# Mutating a nanobody against the nucleotidase YjjG

The target is the pyrimidine 5'-nucleotidase YjjG from Flavobacteriia, possibly a single domain of it. The binder is a 119-residue nanobody.

Target sequence: MLAINSLTTLFFDLDHTLWDFETNSAMTFQKIFNEEKINFSLERFIETYSPINHDCWKRYRNNKITHQELRVQRLERTFQALEYSCSPELLDRINQRYVDYLSDFTQLFEGTQQLLFKLGKRYEMHIITNGFDTVQYHKMNNSGLQPFFGKVFTAEGVGFKKPSPQIFEFALNDTGKKASESLMIGDSLEADVEGALNVSMQAIHFNSHGESVHNLCPIVYSMKELERLLL

Starting nanobody: QVQLQESGGGLVQAGGSLRLSCAASGIILSEAPAAWYRQTPGKQRERIAIIHLRGSLDYVDSVKGRFTISRDDAKNTMYLQMNSLIPEDTAVYYCNLLAEIRGKIYSFWGRGTQVTVSS

The predicted pose of the binder on its target:
């Protein structure tokens, strides 16, 4: 049960919570596949890529691989799993174009800007993300999210990743906010929900990509459901 | 219609001060988050200061302690007081407001005002 009357501050994850990563990523690969004339089913590629990408981000979050390794391994593993022959030169071009194009796509989950405008009348709002400074800045700028948020705390900028308590503690201290008056909204059960609860923040799980249900905090599946909890 | 007009830019020596103004019409400043951005050649616009609807202020590290954002509700005008200016502050400065119009959220910008800091 949420203690809404005590809340003054919301912390949001960016990817899979506000910025529709799966849609934007698919659009990015479609553009690359068209440019490189790759005659392969995008749907089948995405179905294989998404769980591999999720695993790579989990390994990065747990300090098992570097950012560079994540960028390369997710593509290598995907093409290997699909048994698609990809030259080292093609793989490098796909990897570079993915990085270059991804933040150009601007899809947000339905109702995001309207909800953030309403929430901004009642709450201060900030971002905590495991993404990288330059990339997350471009995503927010290109999608029109910048004006809603005070500060953006990235794993790169802070030096710690969610669910590590240090990134949450840094964000609370830097904003001058108490954990008891703060709520984390994110899509990752481990990184966002458990991470926030472990530092005595409240949490809402924005379950945008089919994680298992749980009893740790409220689970929502849309911006409309999120609105009903917070307004 | 929402209109924003910046003023107060110009040439100033390093260590000097300027005060920028953003007069708004067609919207009430206190009903929207309000911000100053700046843009140097070859770079994207950077938000440097914001007044949240609830009144708190946030600044980027590069201007914290030197710049102060404020608002005069009676004049419907936002200000940026810029002290201890350095050449790296040279940029076009823009004010920015959000507005809800017929259920949609729009971002409005002024034309910008040039600030040039000479060494």

The target's site spans a helical stretch around Phe117, another running through Pro147 and Phe148, a loop at Phe149 and Gly150, and strands carrying Glu124, His126 and Lys151. Numbering is sequential along each chain, not by an antibody scheme.

All structures and outcomes here are computed predictions, untested by experiment. Each candidate is built on the incumbent, the best design so far, and compared with it. Mutated residues belong to the binder, and the residues they contact belong to the target.

## Candidate 1: D58Y+L98F

Problem: Asp58 in CDR2 rests against Gly150 and Lys151, and Leu98 in CDR3 against Phe117, Pro147 and Phe148. Would dropping D58Y+L98F mean missing a better binder?

Solution: No, predicted binding is about the same, so the incumbent stays. Tyr58 adds hydrogen bonds to Glu124 and His126. Phe98 loses Phe117, which the binder's Pro33 picks up. The effects may cancel, or both may be small.

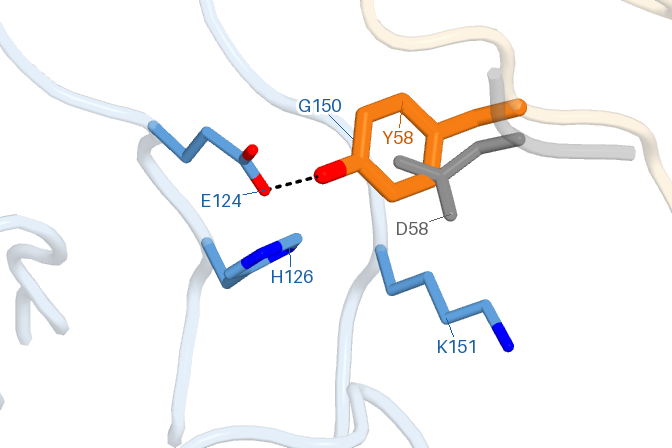
D58Y near Glu124, His126, Gly150 and Lys151, with the old side chain gray, the new one orange and target residues blue. Dashes in these pictures mark polar contacts in a single prediction; the description keeps to bonds found in a majority of the models.

## Candidate 2: I50V+G103T

Problem: Ile50 in CDR2 grazes Pro147 and Phe149, while the backbone of Gly103 in CDR3 hydrogen-bonds to Gln114. Is I50V+G103T expected to increase affinity?

Solution: No, a large decrease is expected. The model finds no reliable binding arrangement, leaving the cause unclear and neither mutation individually to blame.

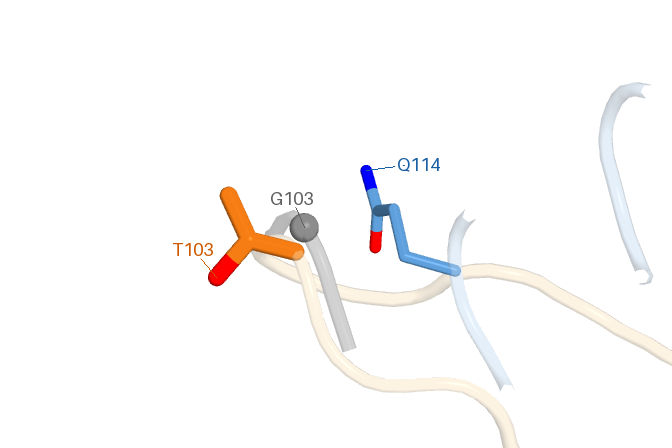
G103T beside the target's Gln114.

## Candidate 3: S56N

Problem: Ser56 in CDR2 hydrogen-bonds to Glu124. Would S56N make the complex more or less stable?

Solution: More stable, the model predicts, and S56N joins the incumbent. Asn56 lies against Glu124 without that bond in this pose. Its longer polar side chain may fit better beside the carboxylate.

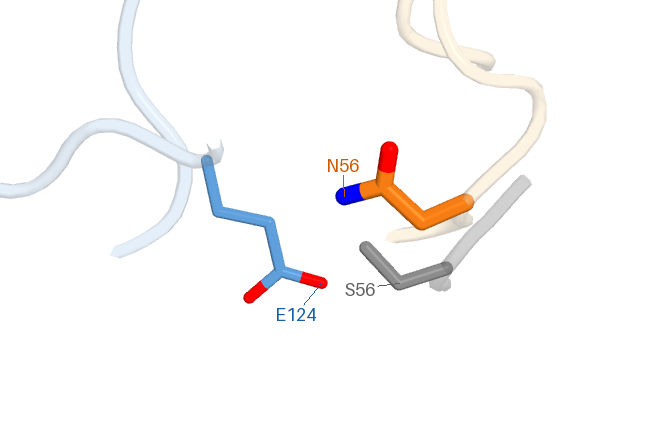
S56N beside the target's Glu124.

## Candidate 4: I50F

Problem: Ile50 now leans on Pro147. Where does I50F stand relative to the incumbent?

Solution: Behind it in predicted binding. Phe50 also reaches Phe149 and Gly150, but the binder's Gln44 loses hydrogen bonds to Asn141 and Asn142, and its Asp58 nears the like-charged Glu124. The ring may be shifting the whole nanobody.

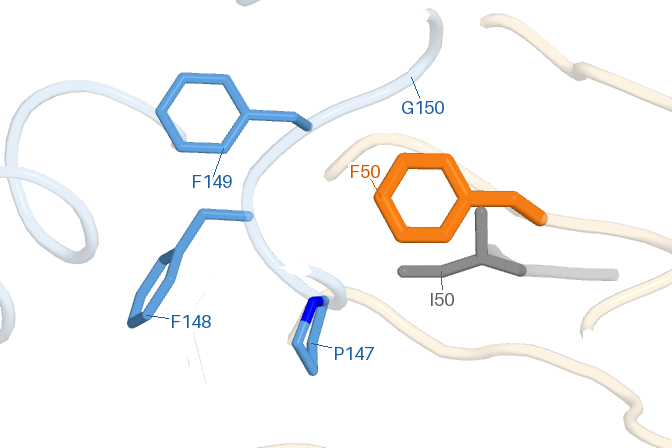
I50F near the target's Pro147, Phe148, Phe149 and Gly150.

## Candidate 5: E100R

Problem: Glu100 in CDR3 only brushes Phe117. Does E100R strengthen, weaken or preserve binding?

Solution: It weakens binding greatly, by this estimate. Arg100 gains contact with Phe117, which does not explain the loss. Its positive charge may be unwelcome near the target's Lys118.

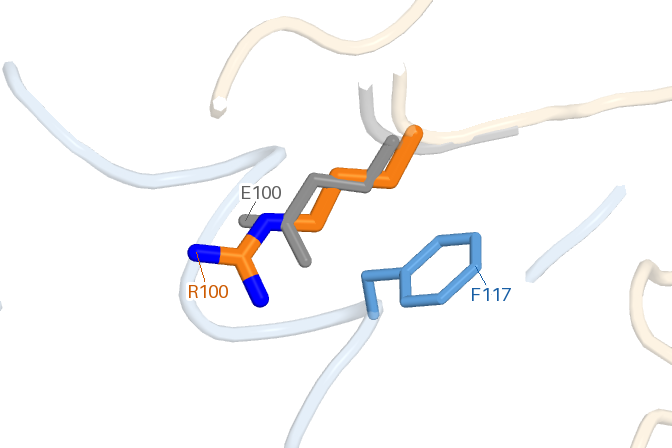
E100R beside the target's Phe117.

## Candidate 6: L98V

Problem: Leu98 sits on Pro147 and Phe148. How does L98V stack up against the incumbent?

Solution: Ahead in predicted binding, so L98V is carried forward. Val98 touches the same two residues. Contacts do not explain the gain, though a compact hydrophobic side chain may settle here more easily.

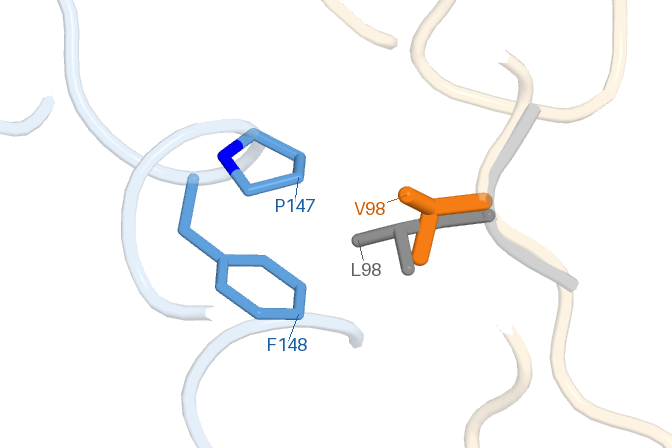
L98V near the target's Pro147 and Phe148.

## Candidate 7: N56A+A99W

Problem: Asn56 rests on Glu124, and Ala99 in CDR3 hardly meets Phe117. Would discarding N56A+A99W cost us a better binder?

Solution: No, predicted binding falls sharply. Ala56 nearly loses Glu124, Trp99 gains no hold on Phe117, and the binder's Leu53 leaves that ring. Lost polar contact, poorly placed bulk or both could be responsible.

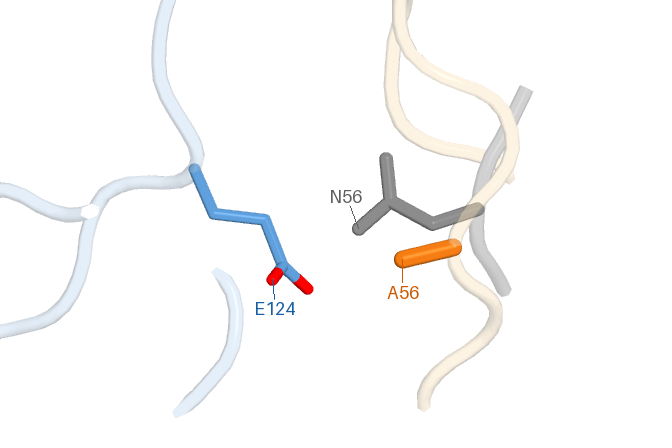
N56A beside the target's Glu124.

## Candidate 8: P33I+D58F

Problem: Pro33 in CDR1 contacts Phe117, and Asp58 contacts Gly150. Is P33I+D58F expected to raise affinity?

Solution: Yes, an increase is expected, and both mutations enter the incumbent. Ile33 spans Phe117, Pro147 and Phe148, while Phe58 covers Glu124, His126, Gly150 and Lys151. The binder's His52 gains a hydrogen bond to the Pro147 backbone. Broader packing probably helps, but the credit cannot be divided.

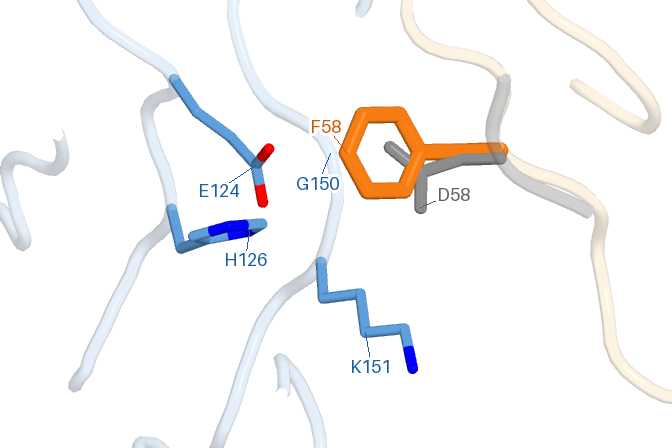
D58F near the target's Glu124, His126, Gly150 and Lys151.

## Candidate 9: H52L

Problem: His52 in CDR2 hydrogen-bonds to the Pro147 backbone and touches Phe149. Would H52L make the complex more or less stable?

Solution: About equally stable in the prediction, so His52 stays. Leu52 merely skims Pro147 through Gly150, while the binder's Arg54 gains a bond to the Lys121 backbone. The histidine's bond appears dispensable.

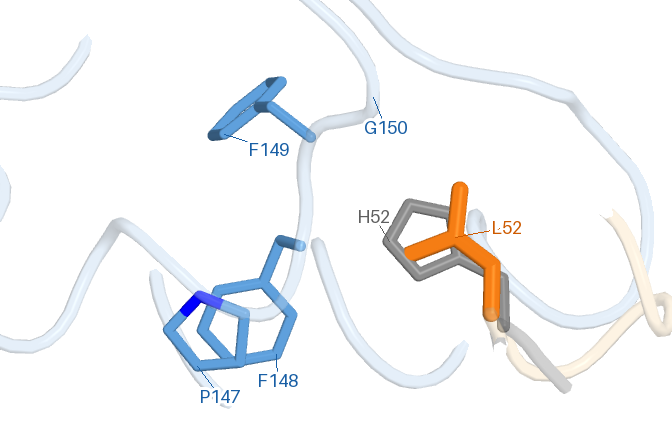
H52L near the target's Pro147 through Gly150.

## Candidate 10: I33F

Problem: Ile33 lies against Phe117, Pro147 and Phe148. Where does I33F stand relative to the incumbent?

Solution: Level in predicted binding, so Ile33 stays. Phe33 meets the same three residues, suggesting that the ring fits but adds little.

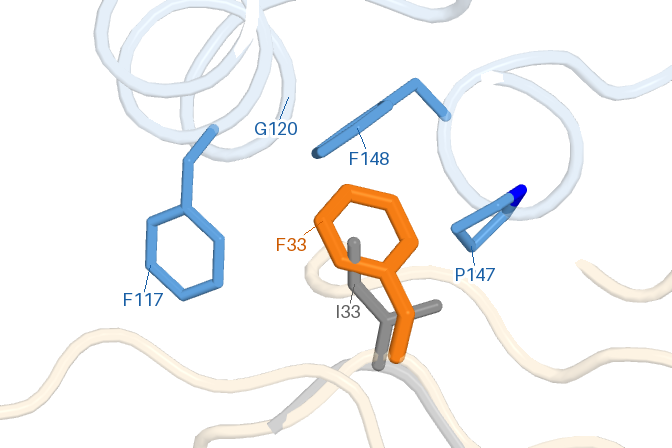
I33F near the target's Phe117, Gly120, Pro147 and Phe148.

## Candidate 11: I33F+F58L

Problem: Ile33 contacts Phe117, Pro147 and Phe148, and Phe58 covers Glu124, His126, Gly150 and Lys151. Does I33F+F58L strengthen, weaken or preserve binding?

Solution: It weakens binding greatly, by this estimate. Leu58 keeps only Gly150, and binder positions 33, 50 and 52 all lose Pro147. Since I33F alone is neutral, F58L is the likely cause, at least alongside Phe33. Leucine apparently cannot replace the broad, flat ring.

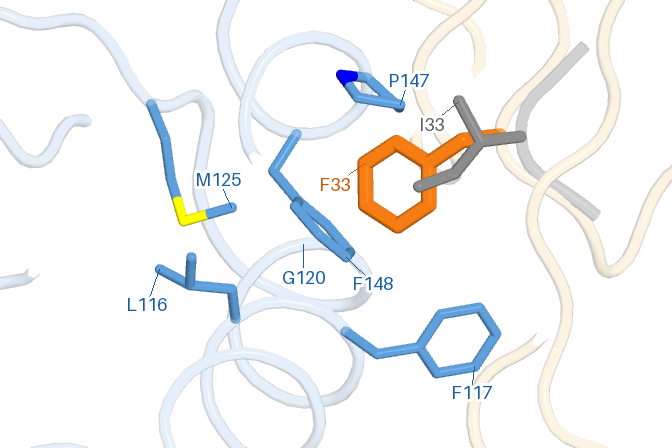
I33F near the target's Phe117, Pro147 and Phe148.

## Candidate 12: H52Y

Problem: His52 bonds to the Pro147 backbone and rests on Phe149. How does H52Y compare with the incumbent?

Solution: It falls behind in predicted binding. Tyr52 bonds to the backbone of Phe149 and Gly150 instead, while the binder's Asn56 loses a hydrogen bond to Glu124 and its Gln44 loses packing on His138. Because leucine is tolerated, excess bulk is a likelier cause than the missing Pro147 bond.

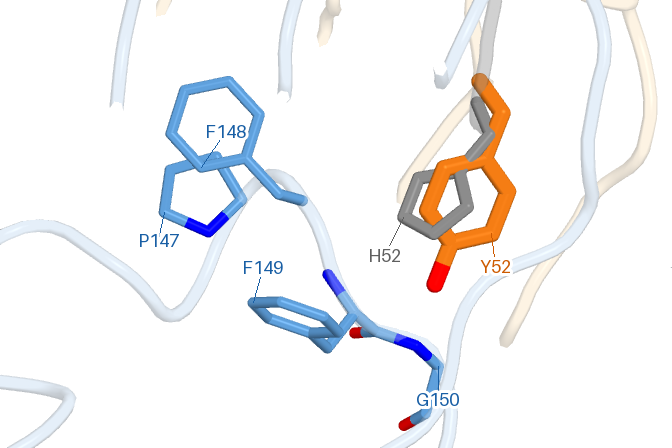
H52Y near the target's Pro147 through Gly150.

## Candidate 13: R54L

Problem: Arg54 in CDR2 runs along Gly120 through Tyr123 and hydrogen-bonds to the Arg122 backbone. Would leaving out R54L mean missing a better binder?

Solution: No, it is predicted to bind about the same, so Arg54 stays. Leu54 keeps Lys121, Arg122 and Tyr123 without the bond, suggesting that neither it nor the charge is essential.

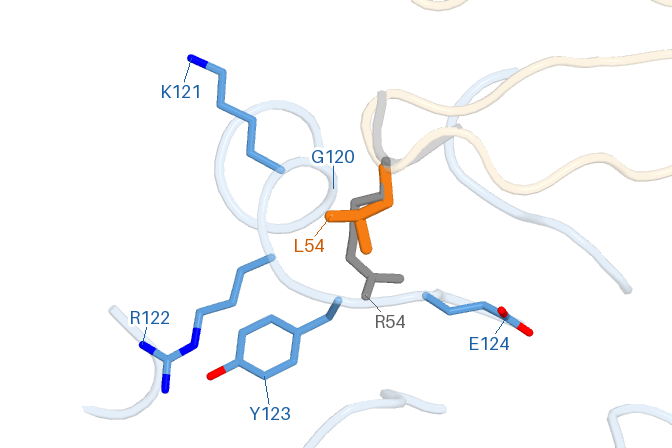
R54L near the target's Gly120 through Glu124.

## Candidate 14: I33N

Problem: Ile33 sits against Phe117, Pro147 and Phe148. Is I33N expected to increase affinity?

Solution: No real change is expected, and the incumbent stands. Asn33 trades that packing for a hydrogen bond to the Pro147 backbone, while the binder's Val98 picks up Phe148. These contacts may compensate.

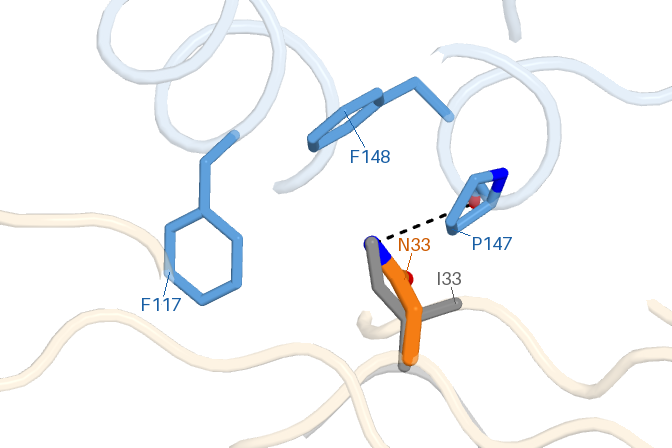
I33N near the target's Phe117, Pro147 and Phe148.

## Candidate 15: G103Q

Problem: Gly103 now scarcely reaches Gln114. Would G103Q make the complex more or less stable?

Solution: About equally stable, as modelled, so Gly103 stays. Gln103 makes equally little contact and probably remains in solvent.

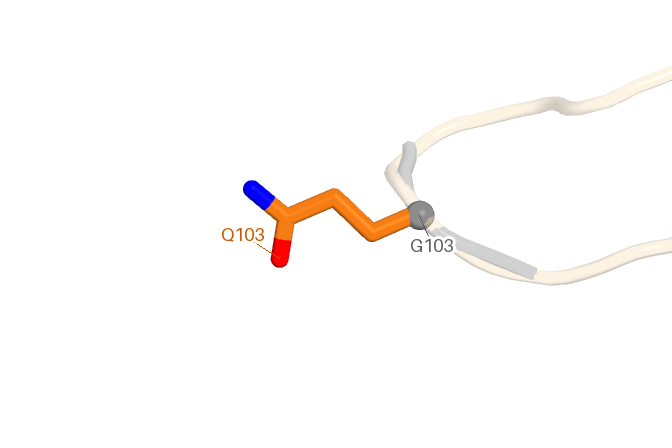
G103Q, with no target residue close enough to be drawn.

## Candidate 16: R54K+E100Y

Problem: Arg54 lines Gly120 through Tyr123 and bonds to the Arg122 backbone, while Glu100 rests on Phe117. Where does R54K+E100Y stand relative to the incumbent?

Solution: Level in predicted binding, so neither is adopted. Lys54 loses Gly120 but keeps the bond, and Tyr100 spreads over Gln114, Phe117 and Lys118. Unless the two effects offset each other, position 100 does not seem to need a negative charge.

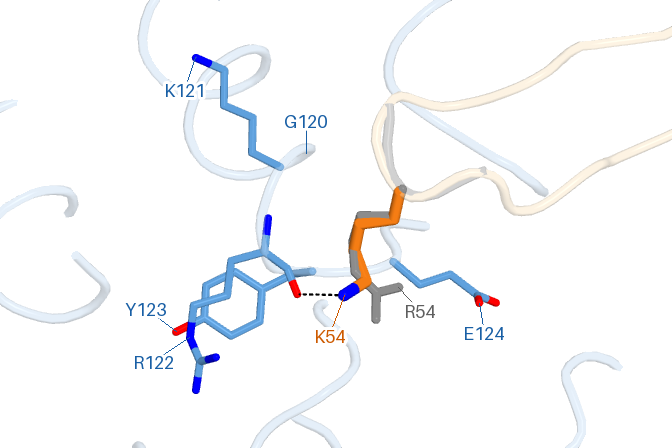
R54K near the target's Gly120 through Glu124.

## Candidate 17: N96K

Problem: Asn96 in CDR3 grazes Pro147. Does N96K strengthen, weaken or preserve binding?

Solution: It preserves binding, by this estimate, and Asn96 stays. Lys96 also only grazes Pro147, so it probably contributes little.

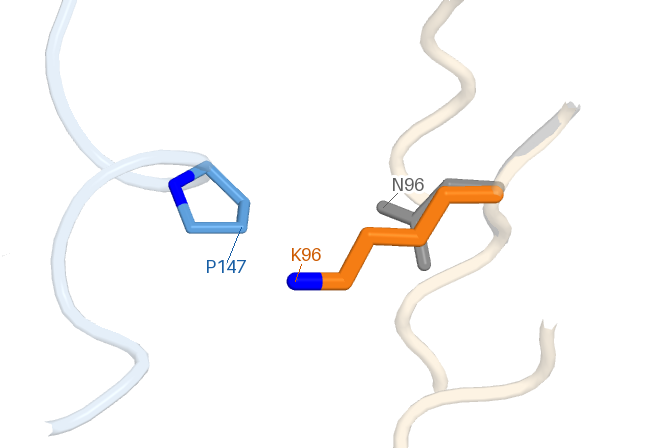
N96K beside the target's Pro147.

## The resulting design

The best design is candidate 8, carrying P33I+S56N+D58F+L98V. It is predicted to bind far better than the starting nanobody, and its interface is modelled with confidence.

Final nanobody: QVQLQESGGGLVQAGGSLRLSCAASGIILSEAIAAWYRQTPGKQRERIAIIHLRGNLFYVDSVKGRFTISRDDAKNTMYLQMNSLIPEDTAVYYCNLVAEIRGKIYSFWGRGTQVTVSS

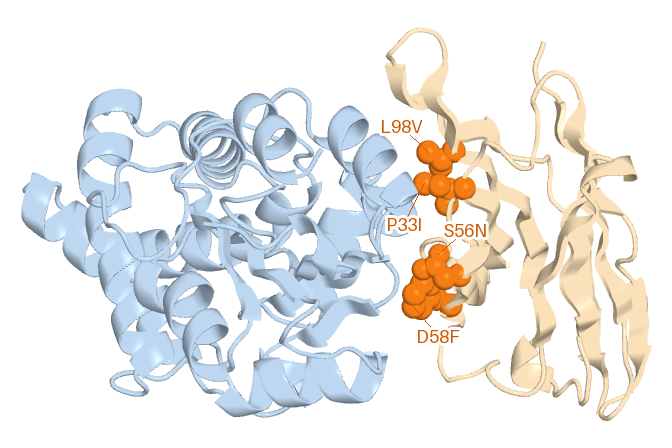
The final complex, with the target pale blue, the binder pale orange and side chains that differ from the start as orange spheres.

## What this target wants from a binder

The predictions favor an aromatic ring at binder position 58, best supported for phenylalanine, across the target's Glu124, His126, Gly150 and Lys151. They also favor asparagine at 56 beside Glu124, and compact valine at 98 and isoleucine at 50 against Pro147. Ile33 covers Phe117, Pro147 and Phe148, although phenylalanine or asparagine serves about as well.

Several binder contacts are never varied, so their importance is untested. Framework residues Gln44, Arg45 and Arg47 hydrogen-bond to the target between Tyr137 and Gly150, while Leu53 and Ile105 pack around Phe117. Binder positions 54, 96 and 103 tolerate some change with no predicted gain.

The predictions argue against large rings at binder positions 50 and 52, arginine at 100 and probably leucine at 58. I50V+G103T and N56A+A99W are best avoided as pairs, since their individual effects are unknown. Extra contacts at one position are no guarantee of better predicted binding, especially when the rest of the interface loses its hold.